Side-chain requirements of a minibinder against a bacterial UspA domain-containing protein

A surface that mixes hydrophobic and charged side chains poses a double problem: a binder must cover the nonpolar groups while supplying partners for the polar ones it withdraws from water. The site considered here, on a bacterial UspA domain-containing protein, is of this kind, and an 88-residue helical minibinder is set against it.

Target sequence: MIPNIKSILYVSDIEDGSRPAFRMAVSLAKQYDASVTFLHVIVPMPDSVKVALQNTLSVETYAKMQSDGVSKLKEIIGERIDAFCSSELGNLEWAPKFETLIAQGAIHHEIIEAAARQGADMIVMGTRTHSATKQFFMGSTANKVMRYCDVPVLVVPLS

Starting binder: GPDFPEFLSEESRRRIREIMEELRKEVSPRDLEFMRIALQQALTLDEMEDRVIALMDLALLMPGDPDRIRELLRDVRDVVEEEMEAQQ

Predicted starting complex, target first:
Amino acid sequence: MIPNIKSILYVSDIEDGSRPAFRMAVSLAKQYDASVTFLHVIVPMPDSVKVALQNTLSVETYAKMQSDGVSKLKEIIGERIDAFCSSELGNLEWAPKFETLIAQGAIHHEIIEAAARQGADMIVMGTRTHSATKQFFMGSTANKVMRYCDVPVLVVPLS
Amino acid sequence: GPDFPEFLSEESRRRIREIMEELRKEVSPRDLEFMRIALQQALTLDEMEDRVIALMDLALLMPGDPDRIRELLRDVRDVVEEEMEAQQ
């Protein structure tokens, strides 16, 4: 059976360097008339690390982190994703149906979970290249996703 | 004074110190100390990639230029991963 690709999960750490992977996801969405889900995963710090760090920050910085928590971080990240998507898509005559998902947990686990929940037909993610060797930097997240996810994964080199 | 982990070559530690000098230009001395400790913890713990991403997200809550800070944090991870792959 030839697959019908209608849902693409795009995974990003919301950096300018991720534009090639984002543009690939949009290109594929255009070709398939598919929707795109933009996923970012917030990784919680272990409590032991938080304790080790709390006496190092300025009182003002620490108070902001404690009072703002994960919900403020989700708000900032959501706004950055919206601004990024608007910048990349705002002048196009065509843009895919787009939604944003911000998950929290271990990155590879949340990617696999989101792919299942969204009914993703494929995953698109970027990976960096070694500056000296020009080889892909196949980080632990991409390796785990490819090993354990049951949908195709497109890994796009980033410069 | 603490330095980056001993399993790293002197070349890698030197590259990381250079990145930390760039970071010093972006943050207060107290926030620099925070970032130094957090990186030392991240580089010596399992799941280094996840921990660096956590720090890059936390940079969004800090004063300064978060995009530059996040770029520098990613560069540190890349130095370590490049050396670890060379060691197999």

Every structure and effect described here comes from computational prediction, and none from measurement. Each variant carries one mutation on the parent, the best design up to that point.

1. Were the binder to take on M56R, the predicted result would be a large loss of binding. In the parent, Met56 of helix 3 lies against target Glu15; with arginine, no reliable binding pose emerges. Arginine could in principle pair with that glutamate, but its bulk and charge may be hard to accommodate near target Arg128.

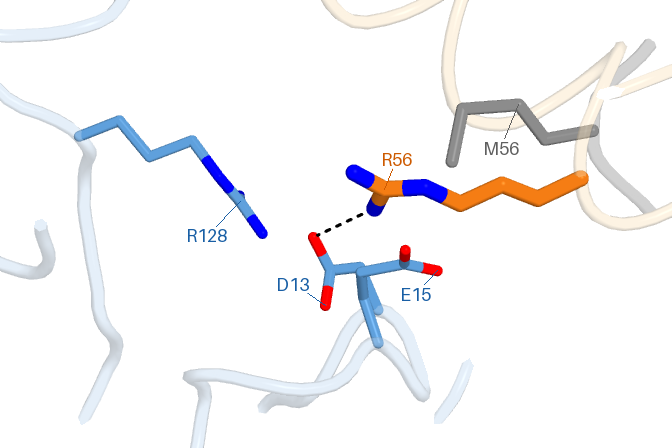
M56R, with the old side chain in gray, the new one in orange, and target Asp13, Glu15 and Arg128 in blue. Each close-up shows one of several predicted models, with close polar atoms joined by dashes; the text goes by what most predictions agree on, which may be fewer bonds.

2. For the D57E variant, the predicted affinity declines sharply. Asp57, on binder helix 3, hydrogen-bonds to target His40 and touches target Leu73, whereas the variant cannot be placed on the target with confidence. Since the charge is conserved, the likely difficulty is the extra methylene, which would push the carboxylate out of position.

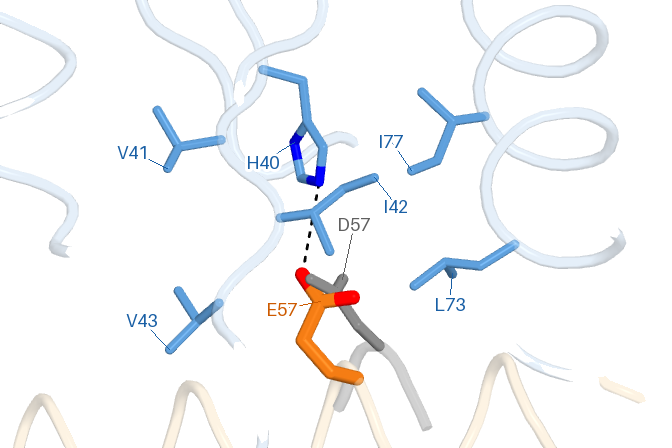
D57E among target His40, Val43, Leu73 and Ile77.

3. Against the parent, E85R is predicted to leave binding about the same. Glu85, on binder helix 4, hydrogen-bonds to target His130 and rests on target Phe137. Arginine keeps a hydrogen bond to that histidine and shifts its packing onto it. Tolerance of a reversal suggests that the sign of the charge matters little here.

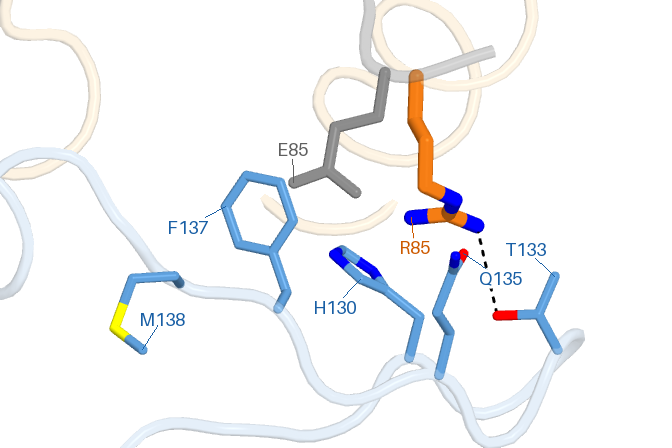
E85R near target His130, Gln135 and Phe137.

4. The prediction for F34S is essentially unaltered binding. Phe34, on binder helix 2, contacts target Leu53, Leu57 and Met65. Serine instead lies against target Thr56 and Leu57, hydrogen-bonding to both, while binder Arg30 and Asp31 gain hydrogen bonds to target Leu57 and Ser58, respectively. These polar contacts may offset the lost aromatic packing.

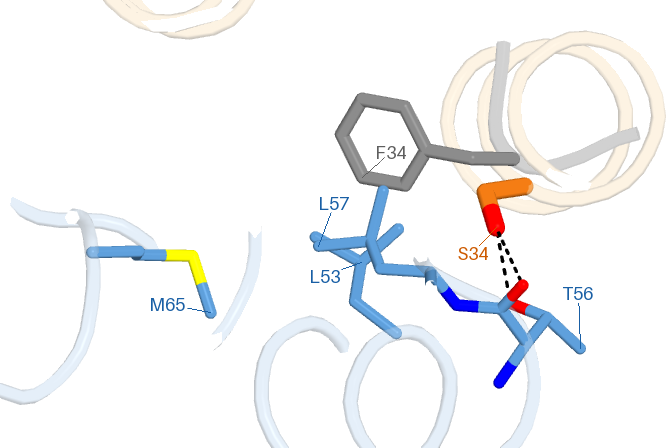
F34S beside target Leu53, Thr56, Leu57 and Met65.

5. Were the binder to carry D57V, a large loss of binding would be expected. Valine cannot reproduce the hydrogen bond from binder Asp57 to target His40, and the modelled complex becomes uncertain. With both a longer acid and a small nonpolar residue disfavored, the position appears to need a polar group at the reach of aspartate.

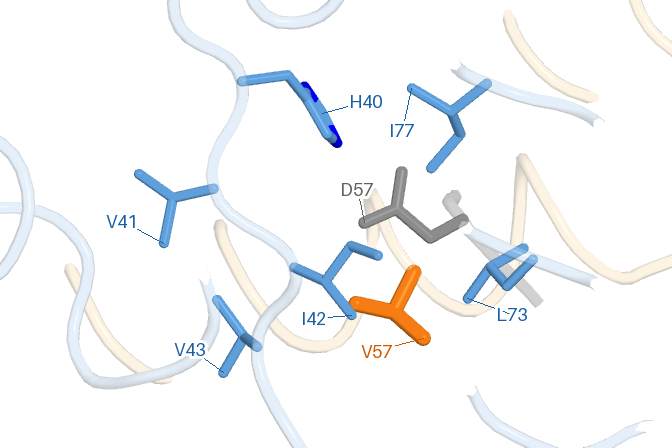
D57V laid onto the parent's pose, with target His40, Val43, Leu73 and Ile77.

6. For the R30Y variant, the computed affinity holds steady. Arg30, on binder helix 2, extends along target Thr56, Leu57 and Ser58, of which tyrosine retains only the leucine. Elsewhere, binder Arg77 gains contact with target Arg128. The wider reach of arginine at position 30 seems dispensable.

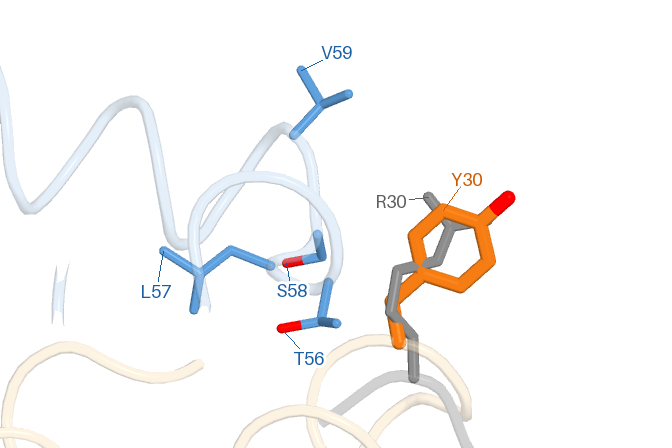
R30Y alongside target Thr56, Leu57, Ser58 and Val59.

7. Relative to the parent, E33Q is predicted to make little difference. Glu33, also on binder helix 2, leans on target Thr56, which glutamine only grazes. The glutamate forms no salt bridge with the target, which may explain why its charge can be removed.

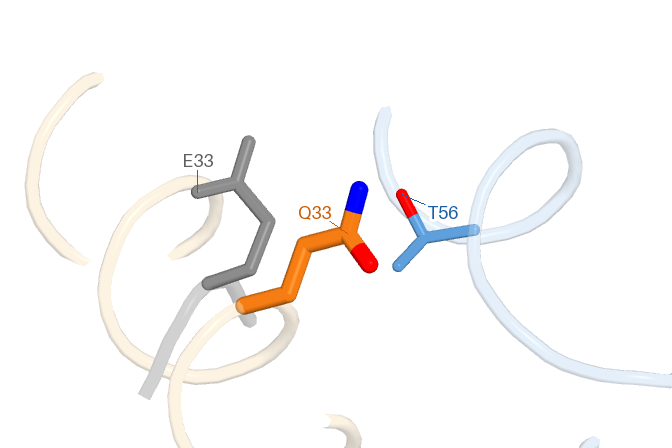
E33Q next to target Thr56.

8. Modelling of M20F indicates improved binding, and this variant becomes the parent. Position 20 lies in binder helix 1, where neither residue makes lasting contact with the target. Binder Arg30 gains a hydrogen bond to the backbone of target Leu57, while binder Glu49 loses one to the backbone of target Ser140. Binder Asp50 and Leu58 also lose packing against target Ile107 and Met45, respectively. These changes do not explain the gain; the aromatic ring may improve packing within the binder.

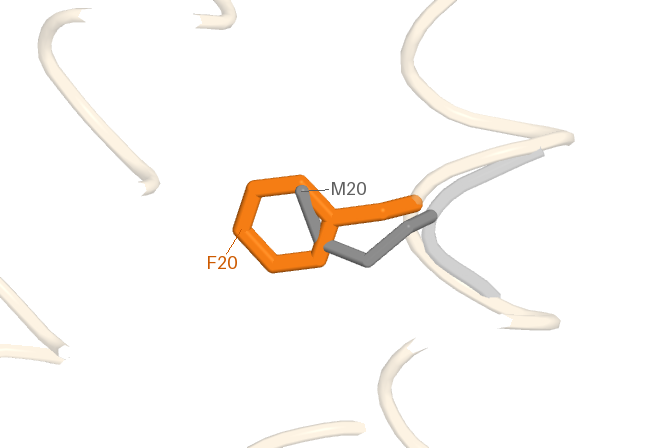
M20F, with no target residue close enough to be drawn.

9. Were the new parent to acquire R70L, the predicted result would be weaker binding. Arg70, on binder helix 4, donates a hydrogen bond to the backbone of target Asp13, whereas leucine scarcely reaches target Ile14 and Arg80. Binder Leu60 gains contact with target Ile14, and binder Ile53 loses target Val43. This target loop probably favors a long hydrogen-bond donor.

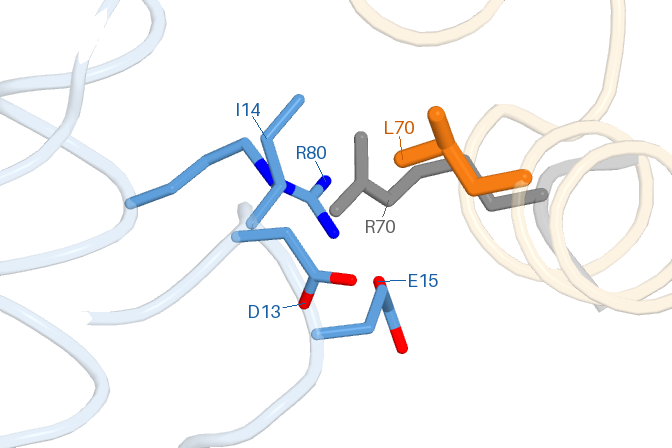
R70L with target Asp13, Ile14, Glu15 and Arg80.

10. For the M62L variant, the modelled affinity declines. Met62, in a binder loop, has no persistent target partner, while leucine meets target Thr61. Other contacts appear, including a salt bridge from binder Glu47 to target Lys144, but binder Arg30 loses its hydrogen bond, and binder Ile53 and Leu55 part from target Val43 and Met45, respectively. The branched side chain may disturb the seating of helix 3 by more than the new contacts repay.

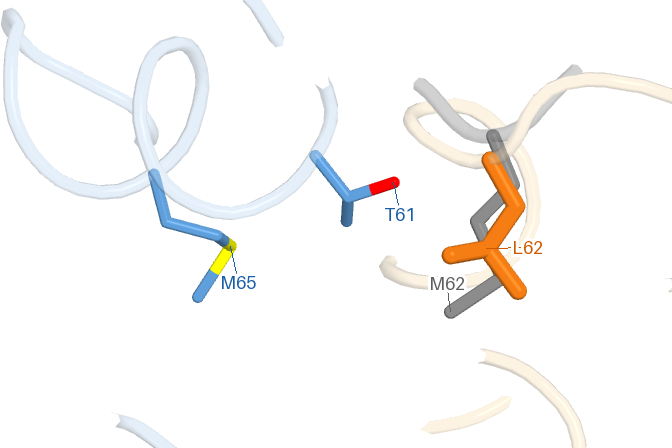
M62L near target Thr61 and Met65.

11. Against the parent, A38V is predicted to leave affinity largely unchanged. Ala38, on binder helix 2, only brushes target Val49 and Leu53; valine reaches target Met45. Binder Met56 gains contact with target Glu15, while binder Arg30 loses its hydrogen bond and its contact with target Ser58. The gains and losses plausibly cancel.

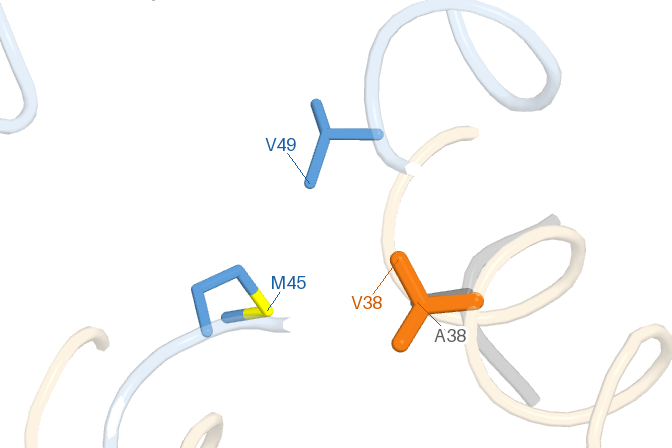
A38V beside target Met45 and Val49.

12. The computed outcome for A54V is impaired binding. Ala54, on binder helix 3, already fits against target Val43 and Met45, and valine meets the same pair. Binder Leu55 loses target Met45, binder Arg30 loses its hydrogen bond, and binder Arg70 approaches the like charge of target Arg80. Despite some new packing elsewhere, the larger residue probably wedges apart a close fit.

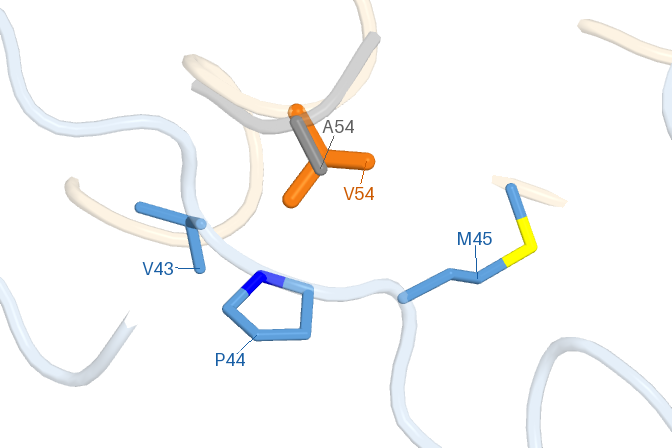
A54V against target Val43, Pro44 and Met45.

13. Were the binder to adopt A42P, the predicted result would be better binding, and the mutation joins M20F in the parent. Neither residue at this loop position steadily touches the target. However, binder Ala38 and Arg51 now pack against target Met45, and binder Gln41 against target Val49, while binder Arg74 no longer sits near the like charge of target Arg128. Proline may restrict the loop to a favorable shape, outweighing the loss of binder Arg30's hydrogen bond and of binder Ile53's contact with target Val43.

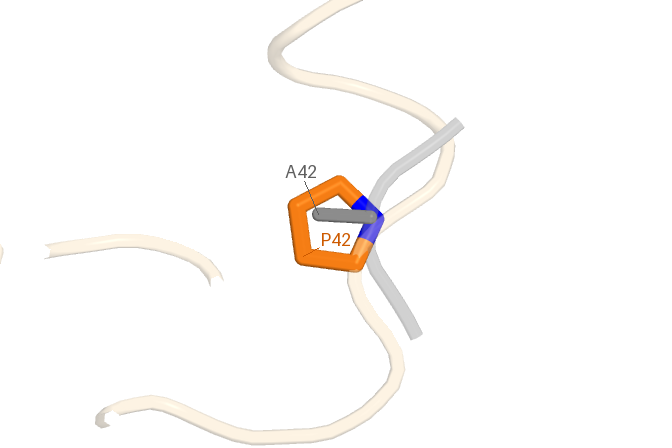
A42P, with no target residue near enough to be shown.

14. For the D67E variant, the predicted affinity stays about level. Either acid at this position on binder helix 4 forms a salt bridge with target Arg80, although binder Arg70 loses a hydrogen bond to the backbone of target Ile14. The flexible arginine partner presumably absorbs a lengthening that binder position 57 cannot tolerate.

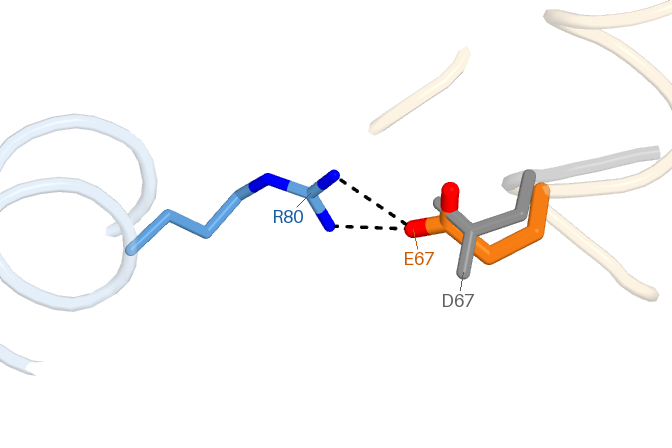
D67E opposite target Arg80.

15. Compared with the parent, A38K is predicted to give a poorer binder. Lysine preserves alanine's contact with target Met45 and adds a hydrogen bond to the backbone of target Pro46. However, binder Phe34 loses target Met45 and Leu53, and binder Gln41 loses target Val49. Since valine is tolerated in the earlier parent, lysine's length or charge is the likelier source of disruption in this hydrophobic patch.

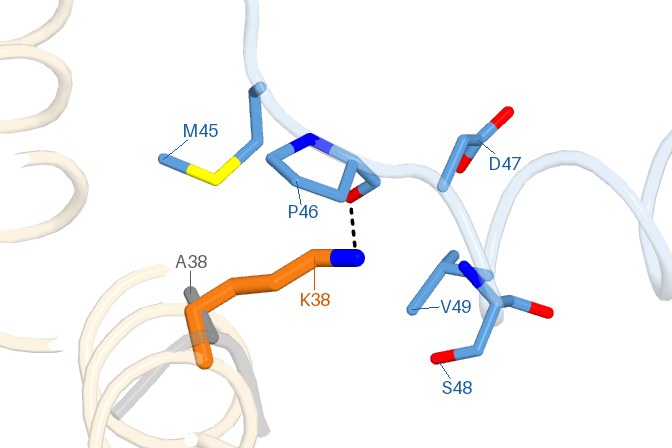
A38K with target Met45, Pro46, Asp47, Ser48 and Val49.

16. Modelling of I53L shows no appreciable change in binding. Ile53, on binder helix 3, sits against target Ile107, whereas leucine makes only glancing contact with that residue and target Val43. Close packing at this position therefore appears to contribute little.

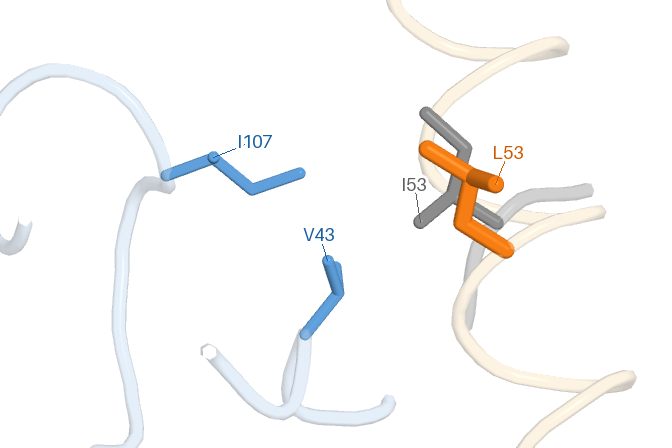
I53L near target Val43 and Ile107.

The best design overall carries M20F and A42P and is predicted to bind far better than the starting binder.

Final binder: GPDFPEFLSEESRRRIREIFEELRKEVSPRDLEFMRIALQQPLTLDEMEDRVIALMDLALLMPGDPDRIRELLRDVRDVVEEEMEAQQ

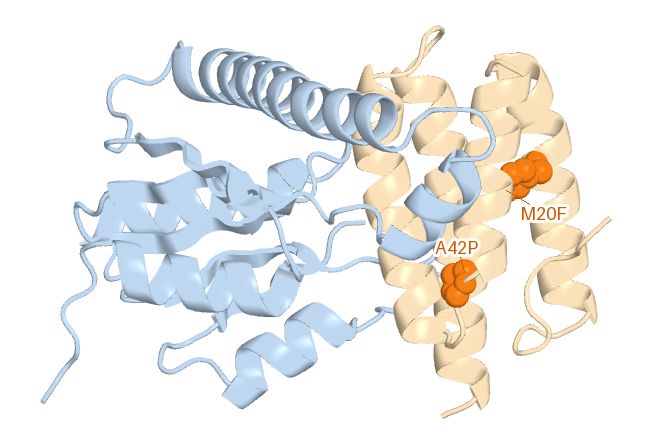
The final complex, with the target in pale blue, the binder in pale orange, and the side chains changed by M20F and A42P as orange spheres.

The predictions favor an interface centered on binder helix 3. Position 57 calls for aspartate, directed at target His40, and position 54 for a small residue against target Val43. Binder Leu60 and Leu61, not varied here, cover the surface around target Leu73. Binder Phe34, Ala38 and Leu55 surround target Met45, although serine at 34 and valine at 38 are tolerated in earlier parents.

Helix 4 supplies the charged partners. Binder Arg70 engages the target loop from Asp13 to Glu15, either acid at position 67 pairs with target Arg80, and the untested binder Asp78 and Glu81 pair with target Arg128. Binder positions 30, 33, 53 and 85 each accept the one substitution examined.

The mutations to avoid, on these predictions, are glutamate or valine at 57 and arginine at 56 above all, followed by valine at 54, lysine at 38, and leucine at 62 or 70. Both predicted gains arise outside direct contact with the target, from phenylalanine at 20 and proline at 42, which suggests that residues shaping the binder deserve as much attention as those touching the site.